A tryptophan, the only one in the domain, sits in a loop at the binding site, among β-strands rich in valine and threonine. The target is a fibronectin type-III domain of mouse receptor-type tyrosine-protein phosphatase delta, and the binder is a helical minibinder of 89 residues. All structures and effects on binding described here are computed predictions, not laboratory measurements.

Target sequence: PPGTPVVTESTATSITLTWDSGNPEPVSYYIIQHKPKNSEEPYKEIDGIATTRYSVAGLSPYSDYEFRVVAVNNIGRGPASEPVLTQTSEQ

Starting binder: SPPLAEMSPEEVRELIEELARRGQITGTMREMKRMSAEEIRRLLRLIRRYRREVAGDPAERKGRQVARIFARLVEEELERKEAEEAQQQ

Modelled complex:
Amino acid sequence: PPGTPVVTESTATSITLTWDSGNPEPVSYYIIQHKPKNSEEPYKEIDGIATTRYSVAGLSPYSDYEFRVVAVNNIGRGPASEPVLTQTSEQ
Amino acid sequence: SPPLAEMSPEEVRELIEELARRGQITGTMREMKRMSAEEIRRLLRLIRRYRREVAGDPAERKGRQVARIFARLVEEELERKEAEEAQQQ
Repeated sequence: PPGTPVVTESTATSITLTWDSGNPEPVSYYIIQHKPKNSEEPYKEIDGIATTRYSVAGLSPYSDYEFRVVAVNNIGRGPASEPVLTQTSEQ
Repeated sequence: SPPLAEMSPEEVRELIEELARRGQITGTMREMKRMSAEEIRRLLRLIRRYRREVAGDPAERKGRQVARIFARLVEEELERKEAEEAQQQ
């Protein structure tokens, strides 16, 4: 799986994540899974990410979120990374 | 905590381990962006030292992963600072 993403920037409505593949195998693209902290709802997914850095927008201010990353290769979807927990800023 | 530009090798190791626990580096990034190219080069040398010291150690997997990401981001900022200094010539 990819390494746990690291939060590198944060605004009231966005969280920027940076990660790496976690191994040498080629990765076709990444998926970011996110949801509110401690929520039982299904993860929202952002598909088709060709980079190892991405800014997730459209988030609520002053709100706690959980993020993790999935690599997709020729065989299929791999396991999700360990999650990172973070809070958007106030605005 | 000590200023990023003035950290010892041991303080950088402690920082990387804390970043691995928290998963958040936003404050460190803001501080680094205010540093001179020379100060950023020094920080990068210390991050690379940490990476050599923990290479192949299974107990340090998270630290190695975070250090790799941190080094990449510091390298990018150094490139921006060096380009800015060249334009001022």

The binder meets the target in two places. Its residues 23 to 26 run along the target strand from V6 to E9, making backbone hydrogen bonds to V7, while its helix 4 lies across target T18, W19, D20, T52 and R53. Each design is built on and compared with the reference, meaning the best design so far, which is initially the starting binder.

## Design 1: R68L and E76L

Leucine replaces two charged residues on helix 4: R68, which forms a salt bridge with target D20, and E76, which forms one with target R53. The design is predicted to bind far worse, and it has no reliable placement on the target. Leucine cannot pair with either charge, which probably explains the loss, although the two effects are not separated here.

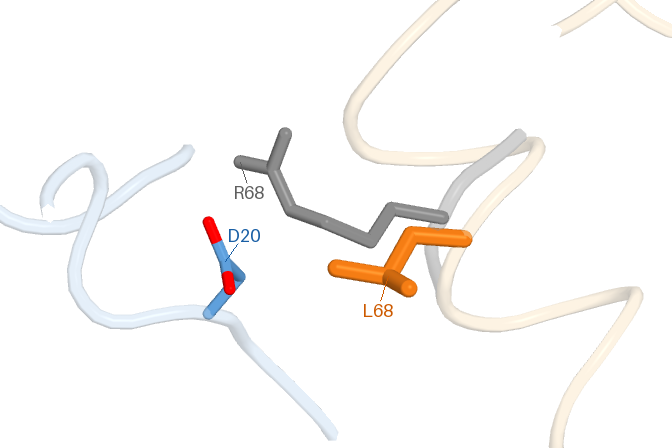
R68L near target D20, with the old side chain in gray, the new one in orange and the target in blue. The close-ups each come from a single predicted structure, whose polar contacts are dashed; only those that persist from model to model count as bonds in the text.

## Design 2: K62Q

Binder K62, on helix 4, has no consistent partner on the target. Swapping it for glutamine is predicted to be strongly deleterious. No well-defined complex emerges, and the contacts in the reference do not explain why.

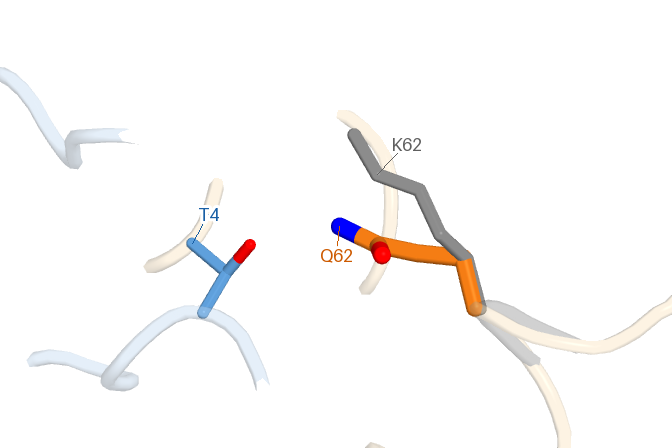
K62Q laid onto the reference pose, with target T4.

## Design 3: R68K

Lysine takes the place of the arginine that pairs with target D20. The swap is predicted to be neutral, so the reference stays. K68 keeps the salt bridge and rests against D20, while binder K62 gains a salt bridge to target E82 and binder I69 reaches target V6. Either positive side chain seems able to serve at position 68.

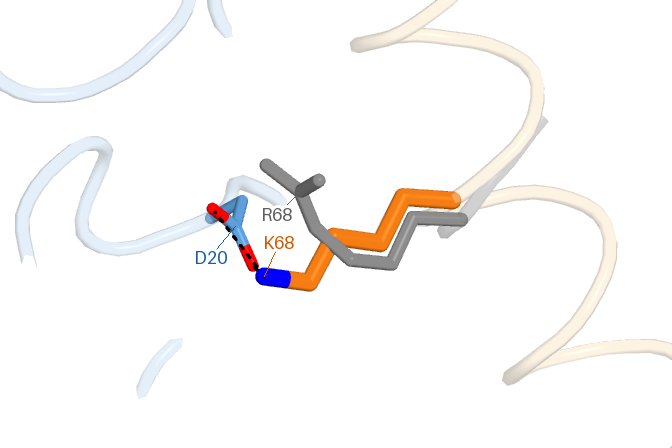
R68K beside target D20.

## Design 4: K62L and R72S

Binder K62, without a regular contact, becomes leucine, and R72 becomes serine. The arginine hydrogen-bonds to the backbone of target W19 and to both backbone and side chain of target T52, despite lying near the like charge of target R53. The modelled interaction gets weaker, and neither swap is kept.

Neither new residue holds a contact, though binder I69 picks up target V6. Serine is probably too short to replace the arginine's hydrogen bonds, but K62L may also contribute.

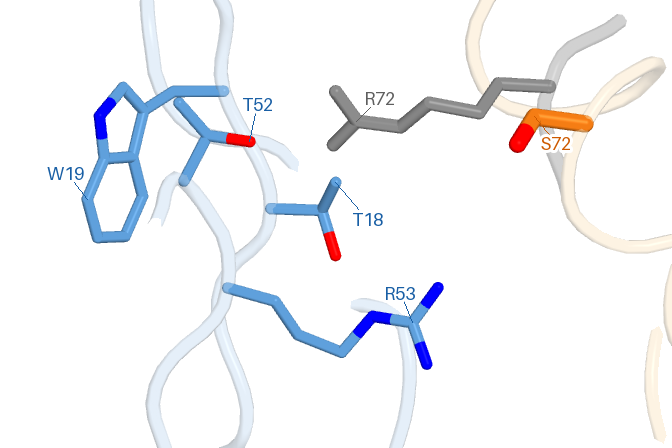
R72S with target T18, W19, T52 and R53.

## Design 5: G23W and I69K

Tryptophan replaces the loop glycine whose backbone bonds to target V7, and lysine replaces the isoleucine lying against target T18 and W19. Predicted binding is far worse, with no dependable bound arrangement. The loop may need glycine's small size and backbone freedom, or lysine may bury a charge without a partner. Either could account for the result.

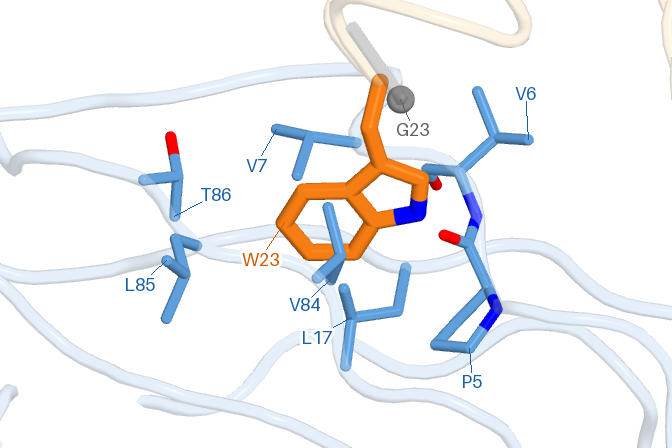
G23W laid onto the reference pose, with target residues including V6, V7, V84 and T86.

## Design 6: T26H

Binder T26, on helix 2, sits against target V7, T8 and E9. With histidine there, the design is predicted to bind worse. H26 keeps those neighbours, adds target S10 and makes a backbone hydrogen bond to V7, and binder I69 gains target V6. The added contacts do not explain the decline; perhaps a compact threonine fits the strand more comfortably than a ring.

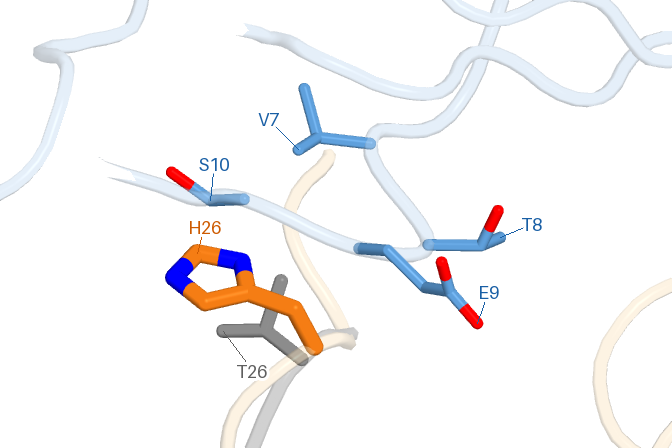
T26H along target V7, T8, E9 and S10.

## Design 7: Q65D

Aspartate replaces Q65, a helix 4 residue that only grazes target G3 and D20. The swap is predicted to be deleterious. D65 hydrogen-bonds to the backbone of target T4, and binder I69 gains contact with target V6 and D20. A plausible cost is the new negative charge near D20, which may outweigh those gains.

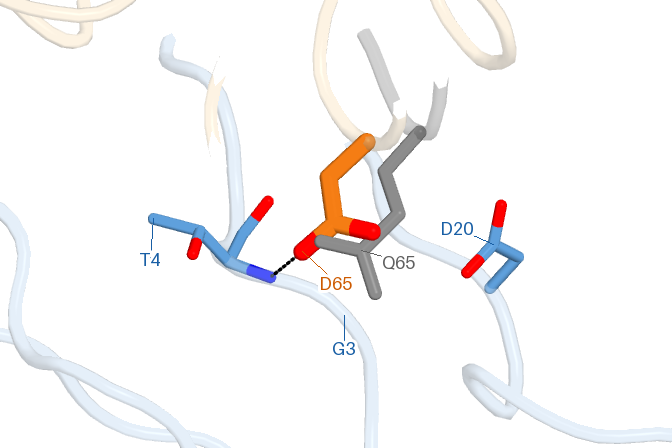
Q65D with target G3, T4 and D20.

## Design 8: Q24L and T26K

Loop residue Q24, which touches target V7 and T86 and hydrogen-bonds to the latter, becomes leucine. Binder T26, against target V7 to E9, becomes lysine. The modelled interaction gets much weaker, and the binder's position becomes uncertain. Leucine cannot make a side-chain hydrogen bond and lysine may fit the strand poorly, but their shares are unknown.

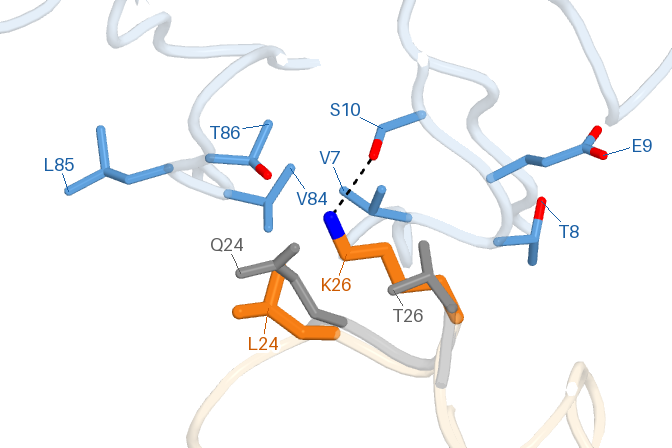
Q24L and T26K with target V7 to S10 and V84 to T86.

## Design 9: E76Q

The glutamate paired with target R53 becomes glutamine, similar in shape but uncharged. This design is predicted to bind far worse and yields no trustworthy complex. Since little besides charge changes, the salt bridge appears important. Binder E76 may also offset repulsion between binder R72 and target R53.

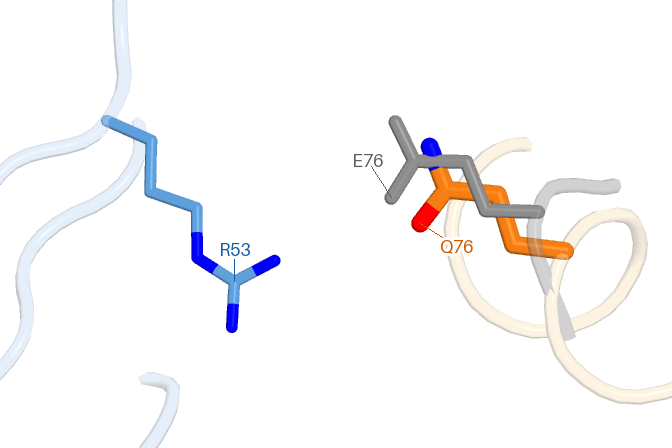
E76Q opposite target R53.

## Design 10: Q24V and I69Y

Valine replaces binder Q24, the neighbour of target V7 and T86, and tyrosine replaces binder I69 over target T18 and W19. The pair is predicted to be strongly deleterious, leaving the starting binder as the reference. No clear binding mode remains. Crowding by the aromatic ring and loss of the hydrogen bond to T86 are both possible causes.

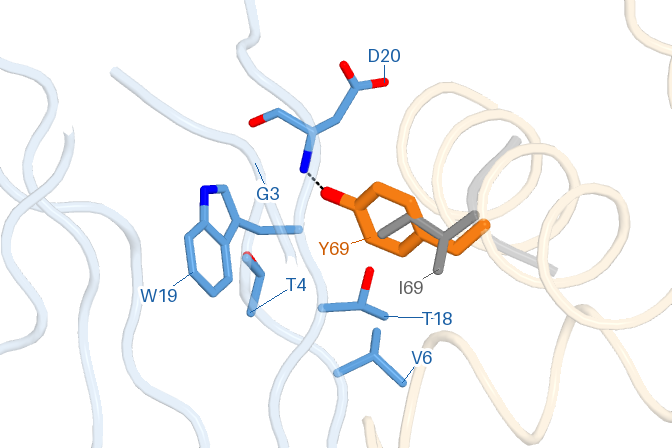
I69Y with target residues including V6, T18, W19 and D20.

## Design 11: I69V

The isoleucine against target T18 and W19 is shortened by one carbon to valine. The swap is predicted to be beneficial, and this design becomes the reference.

V69 keeps both contacts and adds target D20. Binder Q65 also settles against D20 and binder K62 forms a salt bridge with target E82, while binder I25 loses target V6. A smaller side chain that is still hydrophobic probably lets helix 4 seat more closely.

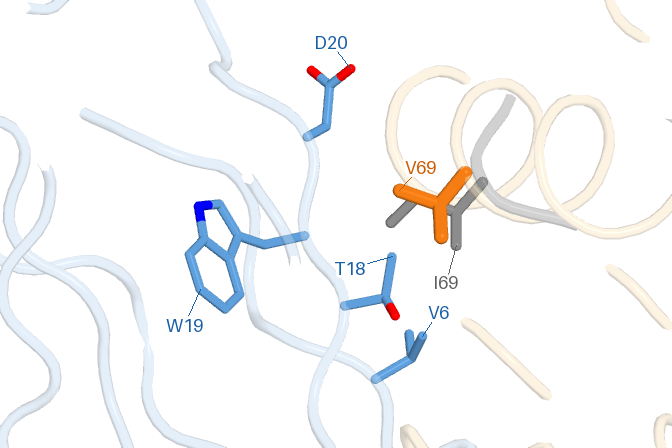
I69V with target V6, T18, W19 and D20.

## Design 12: I25N and R72L

Loop residue I25, which touches target T8 and bonds to target V7 through its backbone, becomes asparagine. Binder R72, hydrogen-bonded to target W19 and T52, becomes leucine. The design is predicted to bind worse and is set aside.

N25 keeps the backbone bond, and both it and binder L19 meet target V6. L72 only brushes target R53. As in design 4, losing the arginine's hydrogen bonds is a likely cost, though the second swap again clouds the reading.

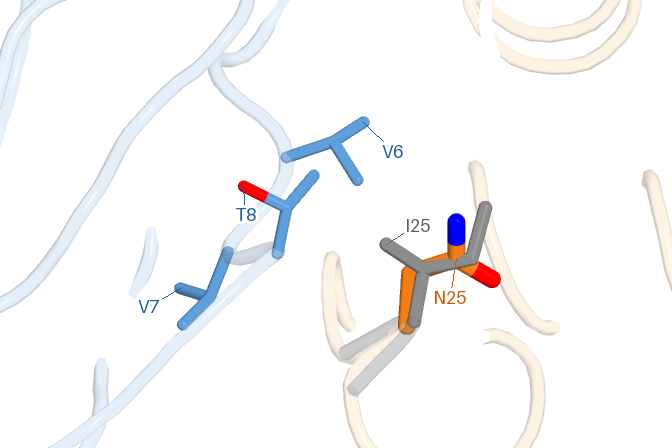
I25N beside target V6, V7 and T8.

## Design 13: M29F

Binder M29, on helix 2, makes marginal contact with target T8. With phenylalanine in its place, the modelled interaction gets much weaker, and the binder cannot be placed with certainty. So light a contact explains little, but a rigid ring may not fit where flexible methionine does.

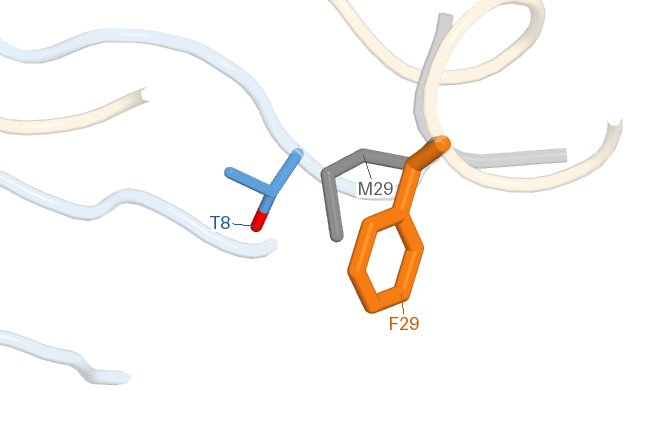
M29F near target T8.

## Design 14: R22H

Histidine replaces R22, a helix 1 residue that just reaches target V84. Predicted binding is essentially unchanged, and the reference is retained. H22 skims target V84 and L85, which suggests a peripheral position that accepts either residue.

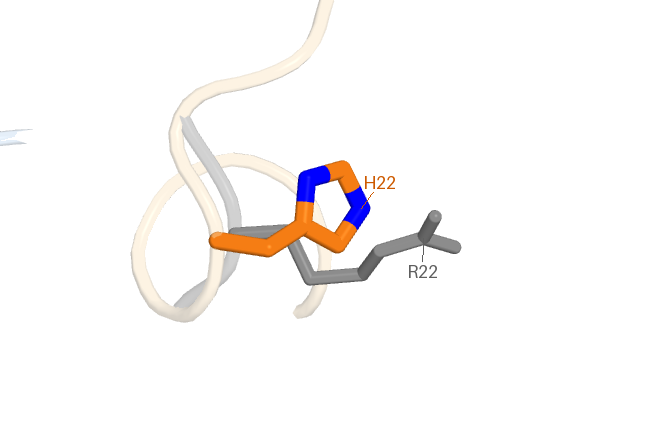
R22H, with no target residue close enough to be drawn.

## Design 15: R22H and I25M

The same histidine swap near target V84 is combined with methionine in place of binder I25, which touches target T8 and shares a backbone bond with target V7. The design is predicted to bind better, and both swaps join I69V in the reference.

M25 keeps the backbone bond and lies against target V6 instead of T8. H22 remains marginal, and binder Q24 loses its contact with V7. Because R22H alone is predicted to be neutral, I25M is the likely source of the gain, perhaps because its flexible, nonpolar chain adapts well to V6.

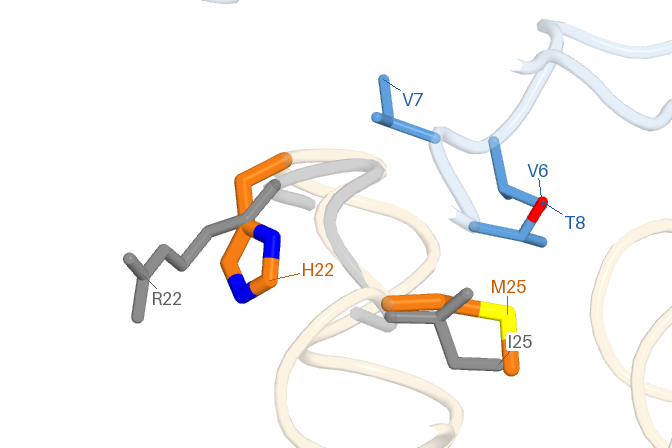
I25M and R22H, with target V6, V7 and T8.

## Design 16: M25I and E76W

Binder M25, against target V6 and bonded to V7, returns to isoleucine, and tryptophan replaces the glutamate paired with target R53. Together they are predicted to be strongly deleterious, with no convincing bound structure. The reversion alone would recreate design 14, only one step back, so most of the loss probably comes from E76W. That agrees with the other swaps that remove this negative charge.

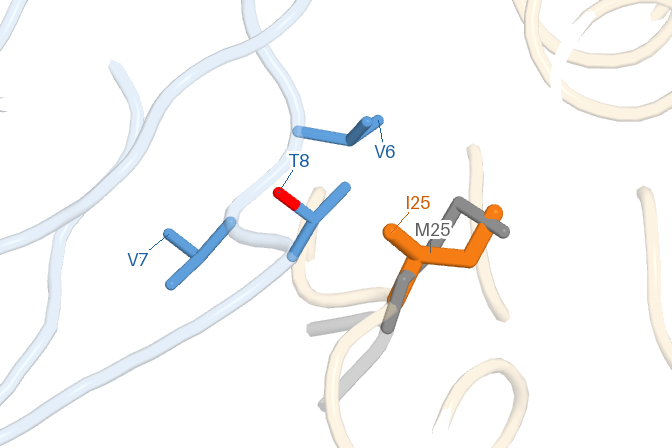
M25I laid onto the reference pose, with target V6, V7 and T8.

## Design 17: R51L

Leucine replaces R51 on helix 3, which has no sustained contact with the target. The modelled interaction gets stronger, and R51L is carried into the reference.

L51 has no regular target partner either. The only new contact is that binder R68 now rests against its salt-bridge partner, target D20. The contacts leave the gain largely unexplained, though an effect on the binder's own helical packing is possible.

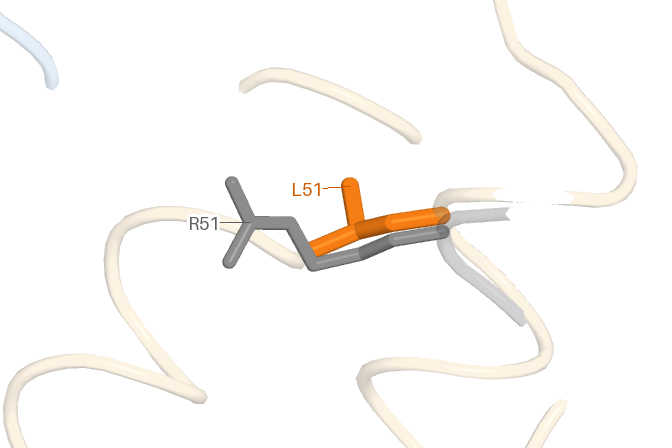
R51L, with no target residue near enough to appear.

## Design 18: T26Y and V69Q

Binder T26, which lies along target V7 to E9 and in this reference also bonds to the V7 backbone, becomes tyrosine. Binder V69, over target T18, W19 and D20, becomes glutamine. The design is predicted to bind far worse.

Y26 keeps the backbone bond but no longer packs against V7, which binder Q24 now touches. Q69 retains its neighbours and adds hydrogen bonds to T18 and the W19 backbone, yet binder Q65 and R68 both lose their packing against D20. The larger side chains may disturb the fit of both patches, and neither can be singled out.

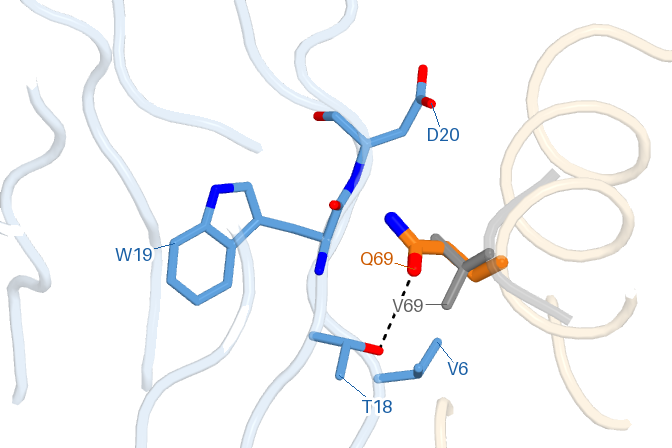
V69Q with target V6, T18, W19 and D20.

## Design 19: M25Y

Tyrosine replaces the loop methionine that touches target V6 and bonds to the V7 backbone. The modelled interaction gets much weaker, so methionine stays.

Y25 keeps both contacts and adds target T8, and binder R72 gains a bond to the backbone of target T52. However, binder T26 loses its backbone bond to V7, and binder R68 its packing against target D20. The ring may shift the loop enough to spoil its pairing with the strand.

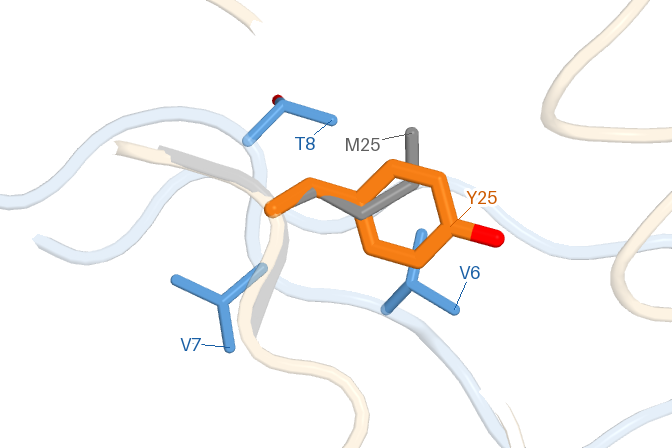
M25Y beside target V6, V7 and T8.

## What the predictions favor

The best overall is design 17, which carries R22H, I25M, R51L and I69V and is predicted to bind far better than the start.

Final binder: SPPLAEMSPEEVRELIEELARHGQMTGTMREMKRMSAEEIRRLLRLIRRYLREVAGDPAERKGRQVARVFARLVEEELERKEAEEAQQQ

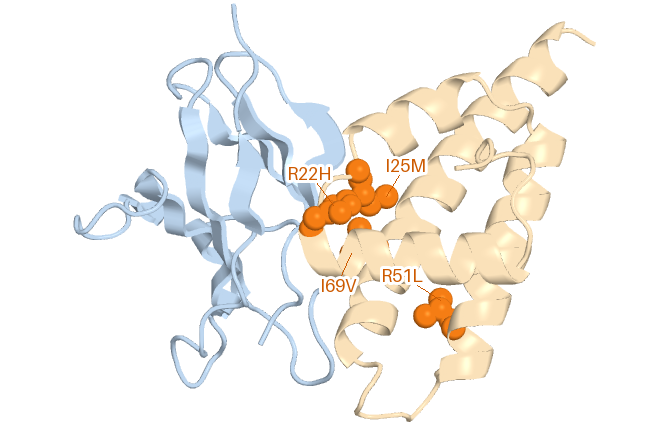
The whole final complex, with the target in pale blue, the binder in pale orange and the side chains that differ from the start as orange spheres.

Along the target strand, the predictions favor backbone hydrogen bonds from binder G23, M25 and T26 to target V7. Position 25 does best with flexible, nonpolar methionine against target V6, and position 26 with compact threonine. Binder Q24 adds hydrogen bonds to target L85 and T86, while binder M29 and L73 cover target T8.

On helix 4, they favor a small hydrophobic residue at 69, over target T18, W19 and D20, surrounded by matched polar groups. Position 76 needs a negative charge for target R53, and position 68 suits arginine or lysine for target D20. Arginine at 72 supplies hydrogen bonds to target W19 and T52, though it is never changed alone. Lysine at 62, paired with target E82 in the final design, and glutamine at 65 are worth retaining.

The predictions argue against removing the charge at 76, placing an acid at 65, or putting rings at 25, 26 or 29. Larger or polar residues at 69 are also suspect, on the evidence of paired swaps only. Several designs gain contacts yet are predicted to bind worse, so this surface appears to want close fit and complementary charge more than added bulk.